# Designing a nanobody against a copper-binding protein

The target is a copper-binding protein from Betaproteobacteria: MKSLLSALAAASLVLAFPAHSAEELSEGTVRKIDAPAQRVMVQHGPIKNLGMGPMTMMFKAKDAAMLKTIKEGDKVRFRVEDIGGEYTITRIEAAK

The starting nanobody, numbered sequentially, is: EVQLVESGGGLVQAGGSLRLSCVASGITISDSYLAWYRQPPGNERDWVATIDIVETHVADSVKGRFTVSRDNAKNTLYLQMNSLEPEDTATYYCWDVMRRIWGQGTLVTVSS

The predicted pose of the binder on its target:
């Protein structure tokens, strides 16, 4: 009585790596929301991916729905990209 | 066309003071987001100070020693540098944040 162990090639190397942890977020406080213009003013700390120092600046929101998830005075973590010559928020979330 | 021209660099002894100027043309400086950066010899360009339309911001390494300001009548951005240290030796650049325009830079050398 010998169990023949089939060499199960565990070929399930599906390494679907979500890229969520590779994106660096910046921190700031929402100062003004201009929903008709799809813009938000953020008083922010350093934005390392752009080499940008702290300032208070108006950003374009990539998606108008982002502006519905925040309010003036919120502390946020966010991502800014330089898209077509416009500093654009591509991700924003409330910070605790 | 927008141009930024820095001046006021030079050789100064440690503990001394220097005032840098950045004269702008083609923009109205009072409506602009402007910054000072510096590049020490052999190193990357580092943020120093920003003046935006709301307030000013200064890097921790120079806080209390450097002050950024503007003179709208002369369309000029200033960096007042006091209590200079040898580590402040760098080429200083002004930068228009929104337009991504750099000046040519002005060299500051602080001798011990």
């Amino acid at each position: 009585m010998k169990s023949l162990l089939s060499a199960l090639a565990a070929a399930s190397l599906v390494l679907a790596f979500p890229a969520h942890s590779a994106e660096e977020l910046s921190e700031g406080t929402v100062r003004k929301i201009d929903a008709p213009a799809q813009r938000v003013m953020v008083q922010h700390g350093p934005i390392k991916n752009l080499g940008m120092g702290p300032m208070t600046m108006m950003f374009k929101a990539k998606d108008a729905a982002m502006l519905k998830t925040i309010k003036e005075g919120d502390k946020v973590r966010f991502r800014v990209e330089d898209i077509g010559g416009e500093y654009t928020i591509t991700r924003i979330e409330a910070a605790k | 066309e927008v141009q930024l021209v820095e001046s006021g660099g030079g050789l100064v002894q440690a503990g001394g003071s220097l005032r840098l100027s950045c004269v702008a043309s083609g923009i109205t400086i009072s409506d602009s987001y402007l910054a000072w950066y510096r590049q020490p010899p052999g190193n990357e360009r580092d943020w120093v100070a920003t003046i935006d339309i709301v307030e000013t911001h200064v890097a921790d390494s120079v806080k209390g020693r450097f002050t950024v300001s503007r003179d709208n009548a002369k369309n000029t951005l200033y960096l007042q540098m006091n209590s200079l240290e040898p580590e402040d030796t760098a080429t200083y650049y002004c930068w228009d944040v929104m337009r991504r325009i750099w000046g040519q830079g002005t060299l500051v050398t602080v001798s011990s």

All structures and binding outcomes here are computed predictions, not laboratory measurements.

## 1. Y33T+V97I+R100Y

Problem: How do these mutations in CDR1 and CDR3 fare together?

Solution: The mutant is predicted to be strongly deleterious, with no reliable pose. In the parent sequence, binder R100 forms a salt bridge with target D82 and hydrogen bonds with target G85 and Y87. Tyrosine lacks that charge, though the other mutations may also matter.

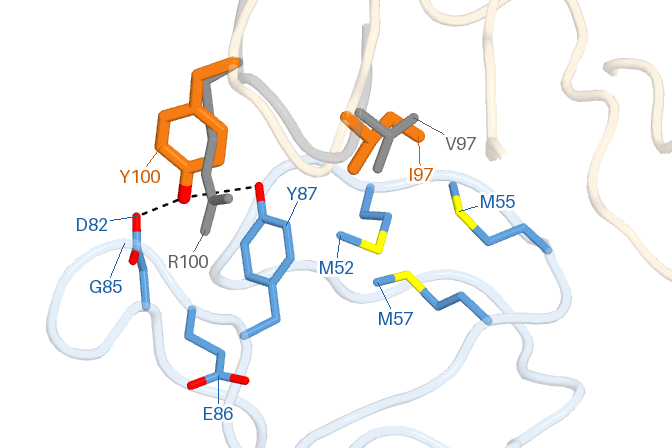
Binder R100Y and V97I near target M55, D82 and Y87, with old side chains gray, new ones orange and target residues blue. Each close-up shows one of several predicted models, with close polar atoms joined by dashes; the discussion ignores those that don't recur across predictions.

## 2. Y33N+T50N+D52E+R100D

Problem: What happens with polar and acidic replacements across the CDRs?

Solution: The mutant comes out far behind in the prediction and has no dependable pose. R100D would set a negative charge beside target D82, while D52E lengthens a side chain that hydrogen-bonds to the target T56 backbone. Either could hurt.

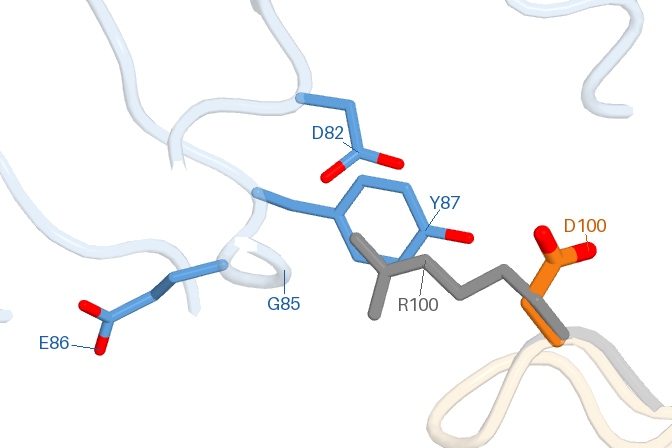
Binder R100D near target D82 and Y87, overlaid on the parent's pose.

## 3. H57I+V97M+R100M

Problem: Do hydrophobic replacements suit CDR2 and CDR3?

Solution: They are computed to be very unfavorable, leaving the pose uncertain. Methionine keeps much of binder R100's reach but cannot pair with target D82, one possible cause.

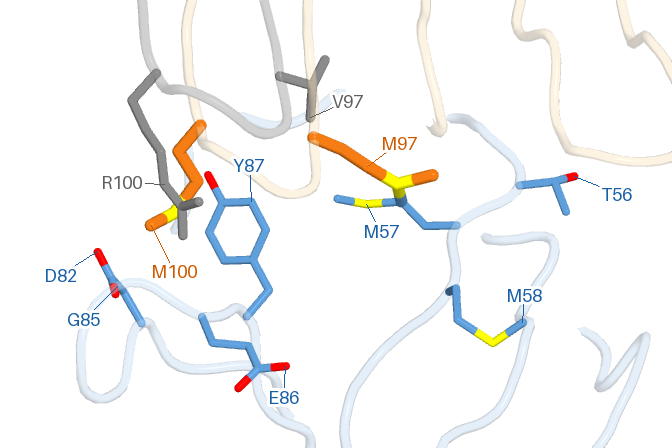
Binder R100M and V97M near target M57, D82 and Y87.

## 4. Y33M

Problem: What does methionine do in CDR1?

Solution: Y33M is predicted to be neutral. Binder M33 keeps the tyrosine's contact with target M57 and adds target M55, but packing against target T56 and Y87 slips elsewhere. The ring seems dispensable, although the parent sequence stands.

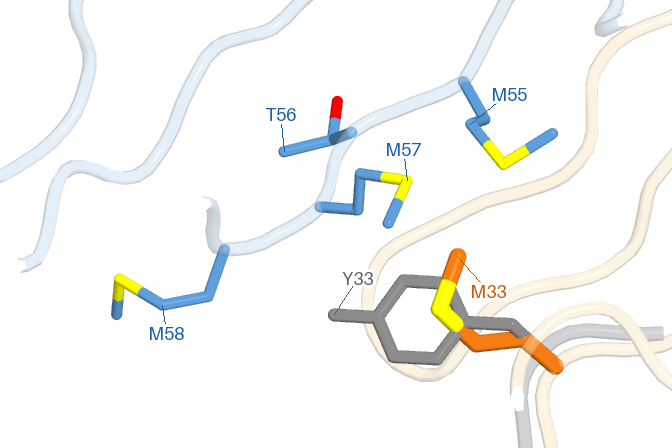
Binder Y33M near target M55 and M57.

## 5. I29V+D31T+I53L+M98Y

Problem: How do mutations spread over all the CDRs perform?

Solution: The mutant is favored by the calculation and becomes the parent sequence. Binder M98 rested against target Y87; Y98 also reaches target M57 and hydrogen-bonds to the target M58 backbone. Framework Y37 gains a hydrogen bond to target G53. The other mutated residues make no lasting contact, so M98Y is the likeliest contributor, though it is not isolated.

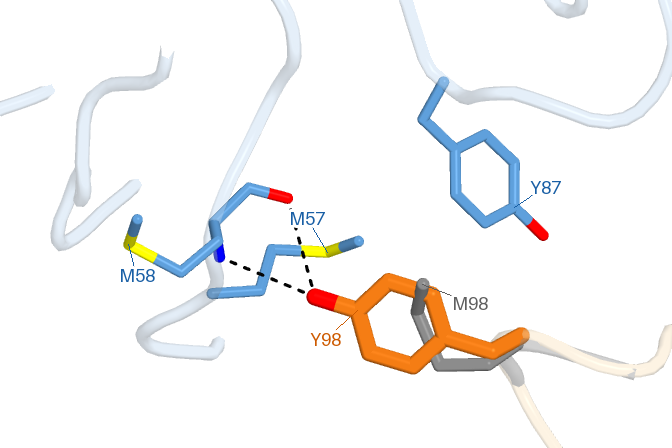
Binder M98Y near target M57, M58 and Y87.

## 6. Y33F+V54R+Y98N

Problem: What follows from altering both tyrosines and a CDR2 valine?

Solution: The calculation strongly disfavors this mutant and finds no convincing pose. Asparagine may be too short to replace binder Y98, and V54R puts a bulky charge where valine met target T56.

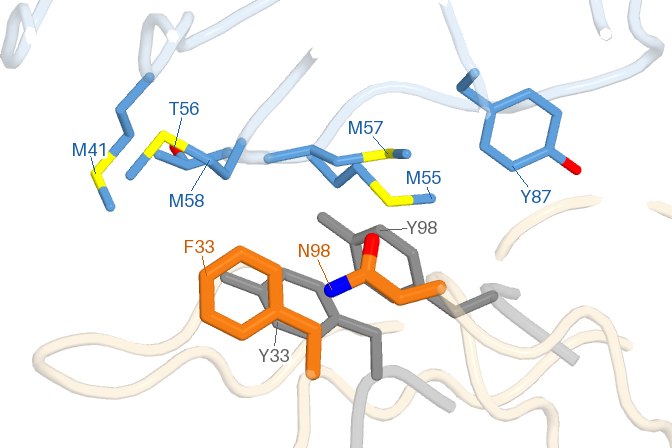
Binder Y33F and Y98N near target M57, M58 and Y87.

## 7. R100F

Problem: Can phenylalanine replace the CDR3 arginine?

Solution: R100F alone is predicted to be severely deleterious, and no reliable pose remains. A ring might lie against target Y87, but offers neither a charge for target D82 nor a side-chain donor for target G85. That polar chemistry appears important.

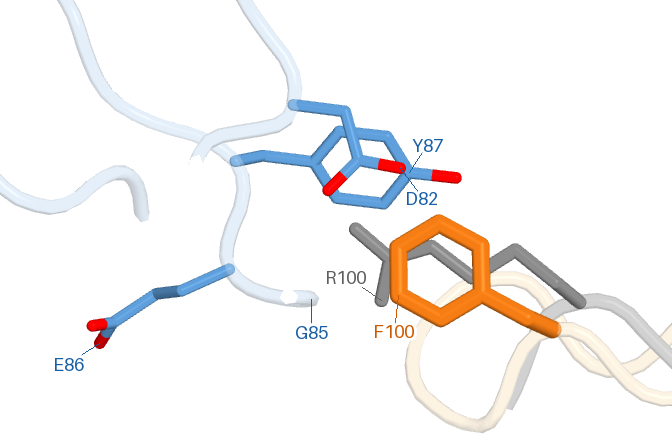
Binder R100F near target D82, G85 and Y87.

## 8. Y33F+T50R+R100K

Problem: How does lysine at 100 fare alongside CDR1 and CDR2 mutations?

Solution: The combination is computed to be highly unfavorable, with an unresolved pose. Lysine preserves the charge, so suspicion falls more on T50R, which puts a long, charged side chain against hydrophobic target M55.

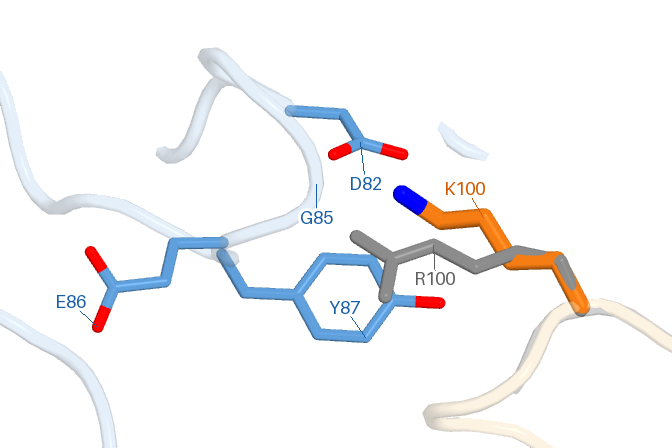
Binder R100K near target D82 and G85, overlaid on the parent's pose.

## 9. Y33K+D52T+V97Y

Problem: What does a CDR3 tyrosine do with these CDR1 and CDR2 mutations?

Solution: The mutant comes out behind in the prediction. Binder Y97 spreads over target M52, M55 and M57, and binder K33 and E55 hydrogen-bond to target T56. However, T52 loses the aspartate's hydrogen bond to that residue's backbone, and binder Y98 loses its bond to target M58. The new contacts apparently fail to compensate.

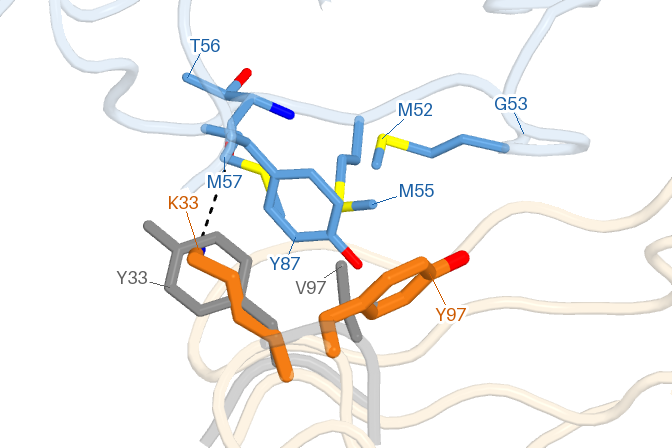
Binder V97Y and Y33K near target M52, M55, T56 and M57.

## 10. T50F+E55R+Y98M

Problem: What happens when larger CDR2 residues accompany a return to M98?

Solution: This mutant is disfavored by the calculation. Binder F50 extends from target M55 to M52 and G53, while R55, like the glutamate, only grazes the target. Binder M98 gives up the hydrogen bond to target M58, and binder V54 and H57 lose packing, perhaps because the new ring displaces them.

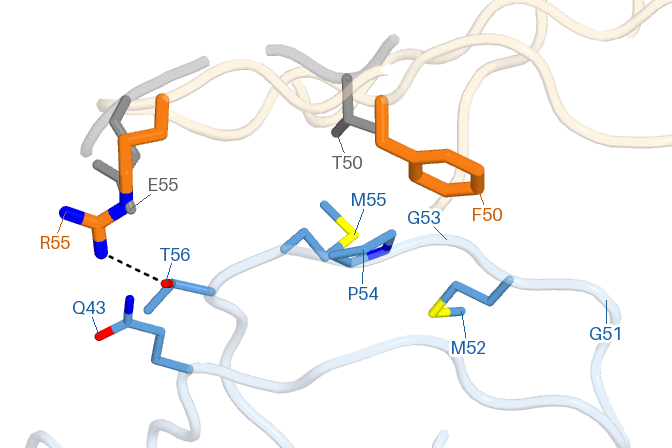
Binder T50F and E55R near target Q43, M52, M55 and T56.

## 11. H57N

Problem: How does asparagine compare with the CDR2 histidine?

Solution: H57N is predicted to be beneficial and joins the parent sequence. The smaller residue stays against target P54 but leaves target M55. Binder E55 gains a hydrogen bond to target T56, while binder Y37 loses its bond to target G53. CDR2 may settle more comfortably, but the contacts alone do not explain the gain.

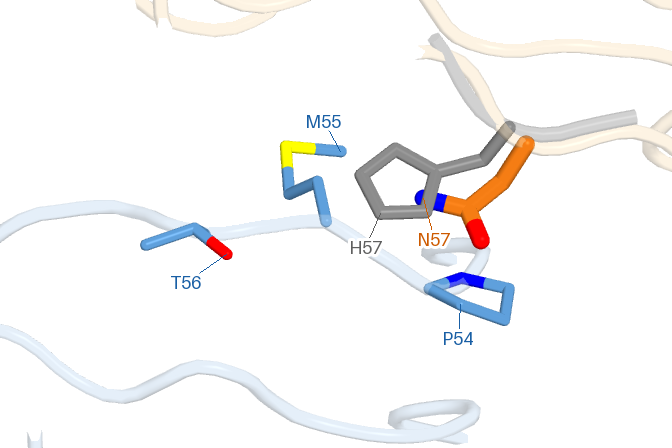
Binder H57N near target P54, M55 and T56.

## 12. S30A+V58Y+R100K

Problem: What does lysine at 100 do beside S30A and V58Y?

Solution: The predicted effect is neutral, so the parent sequence stays. Binder K100 touches target D82 and Y87 and keeps the hydrogen bond to target G85, but loses the salt bridge and the bond to Y87. Binder positions 30 and 58 make no persistent contact. Lysine can evidently be tolerated.

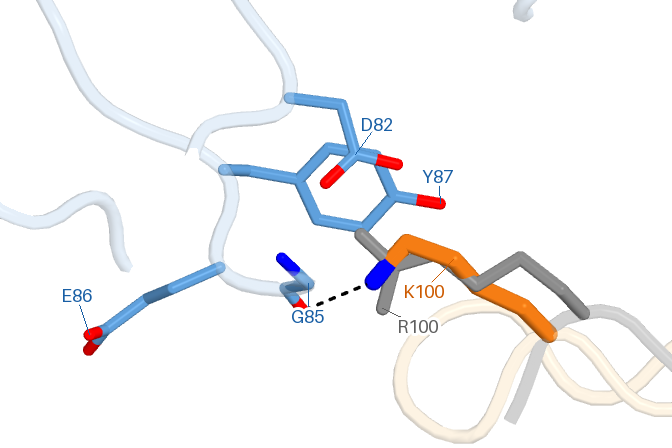
Binder R100K near target D82, G85 and Y87.

## 13. D52H

Problem: Can histidine stand in for the CDR2 aspartate?

Solution: D52H falls far behind in the prediction, without a trustworthy pose. Binder D52 lies against target M55 and hydrogen-bonds to the target T56 backbone. A compact carboxylate suits a backbone NH, and histidine probably cannot reproduce that geometry.

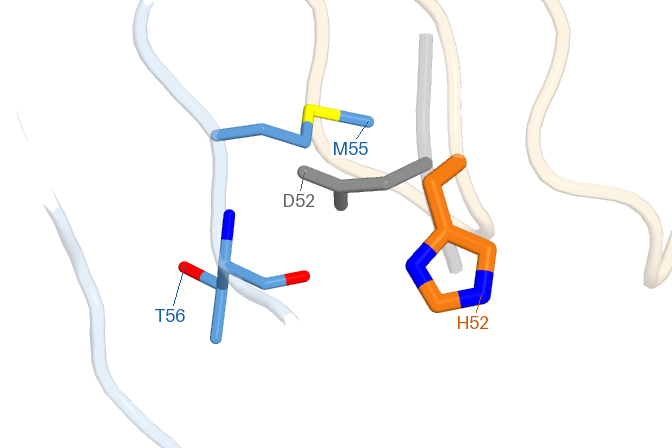
Binder D52H near target M55 and T56.

## 14. D52L+V97L+R100K

Problem: How do leucines in CDR2 and CDR3 combine with lysine?

Solution: The mutant is computed to be very unfavorable, and its pose is uncertain. Leucine resembles binder D52 in shape, but its side chain cannot hydrogen-bond to target T56. V97L might also crowd target M55 and M57.

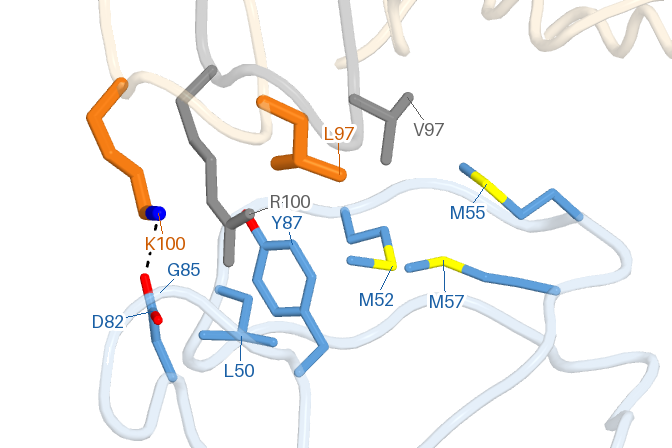
Binder R100K and V97L near target M55, M57, D82 and Y87.

## 15. S30A+Y33A+R100K

Problem: What happens when CDR1 alanines accompany the lysine?

Solution: The mutant comes out ahead in the prediction and becomes the parent sequence. Binder A33 leaves target M57 and only brushes M55. Binder K100 keeps the salt bridge to target D82, and binder E55 gains contacts with target Q43 and the T56 backbone, though binder Y98 leaves target Y87. Compared with mutant 12, this has Y33A instead of V58Y, hinting that less bulk at 33 helps without establishing it.

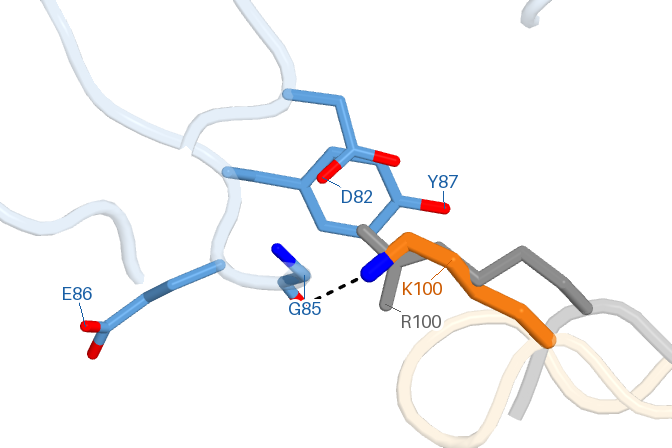
Binder R100K near target D82, G85 and Y87.

## 16. T50V+D52S+K100G

Problem: What do valine, serine and glycine do at these CDR2 and CDR3 positions?

Solution: They are strongly disfavored by the calculation, which yields no credible pose. The binder loses both the charge facing target D82 and the carboxylate facing target T56, and either loss could suffice.

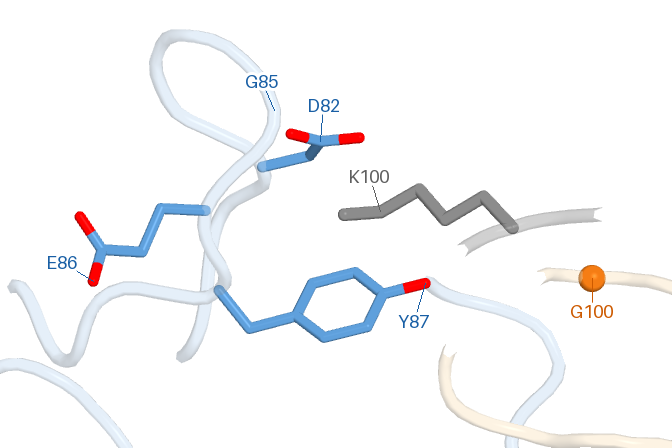
Binder K100G near target D82, G85 and Y87.

## 17. Y98G

Problem: How much does the side chain at CDR3 position 98 matter?

Solution: Removing it is predicted to be highly deleterious. Binder G98 holds neither target M57 nor M58, and binder V97 loses its backbone hydrogen bond to target Y87. The tyrosine probably both grips the target and steadies CDR3.

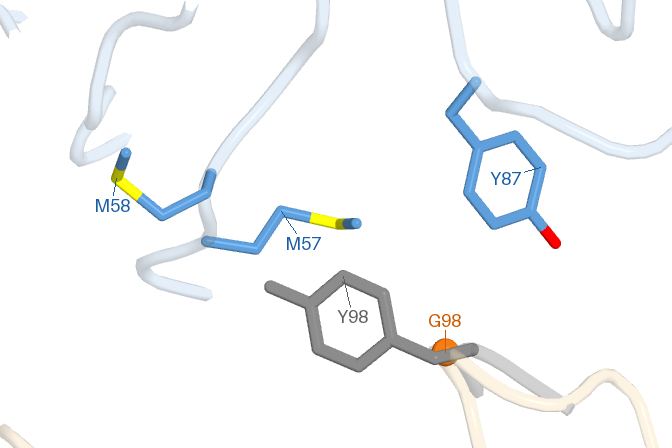
Binder Y98G near target M57, M58 and Y87.

## 18. T50S

Problem: What does trimming a methyl group in CDR2 change?

Solution: T50S is computed to be neutral and is not kept. Binder S50 stays against target M55 and adds a hydrogen bond to the target P54 backbone, suggesting that either small hydroxyl residue fits.

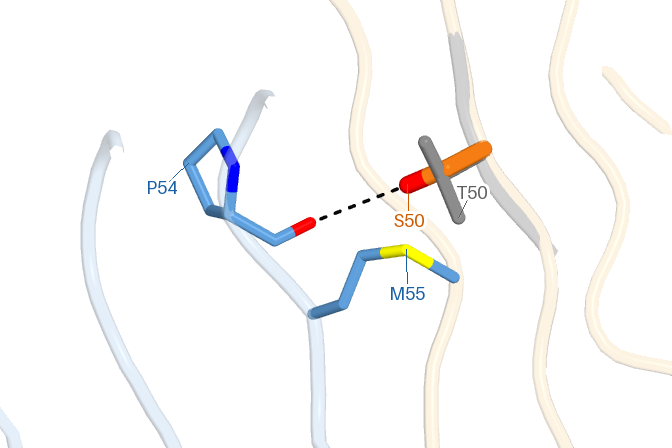
Binder T50S near target P54 and M55.

## What the target wants

Mutant 15 is the best overall and is predicted to bind far better than the starting design. It carries I29V+S30A+D31T+Y33A+I53L+H57N+M98Y+R100K: EVQLVESGGGLVQAGGSLRLSCVASGITVATSALAWYRQPPGNERDWVATIDLVETNVADSVKGRFTVSRDNAKNTLYLQMNSLEPEDTATYYCWDVYRKIWGQGTLVTVSS

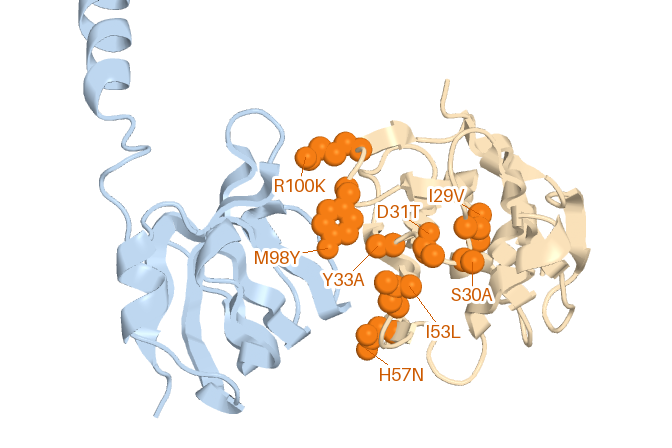
The final complex, with the target pale blue, the binder pale orange and mutated side chains as orange spheres.

In CDR3, the predictions favor arginine or lysine at binder position 100, facing target D82, and tyrosine at 98, covering target M57 and bonding to the M58 backbone. Binder V97 sits against target M55 and M57 and makes a backbone hydrogen bond to target Y87. Larger residues there fare worse, though only combinations were tried.

In CDR2, they favor aspartate at 52 for the target T56 backbone, threonine or serine at 50 beside target M55, and asparagine at 57 against target P54. Binder V54 and E55 add contacts around target T56 and Q43, while framework Y37 and W47 hold the target loop from G51 to P54. Binder position 33 needs no aromatic ring.

The calculations argue against removing the positive charge at binder position 100, replacing D52 or stripping the side chain from 98, and, less certainly, against adding bulk at 50 or 97.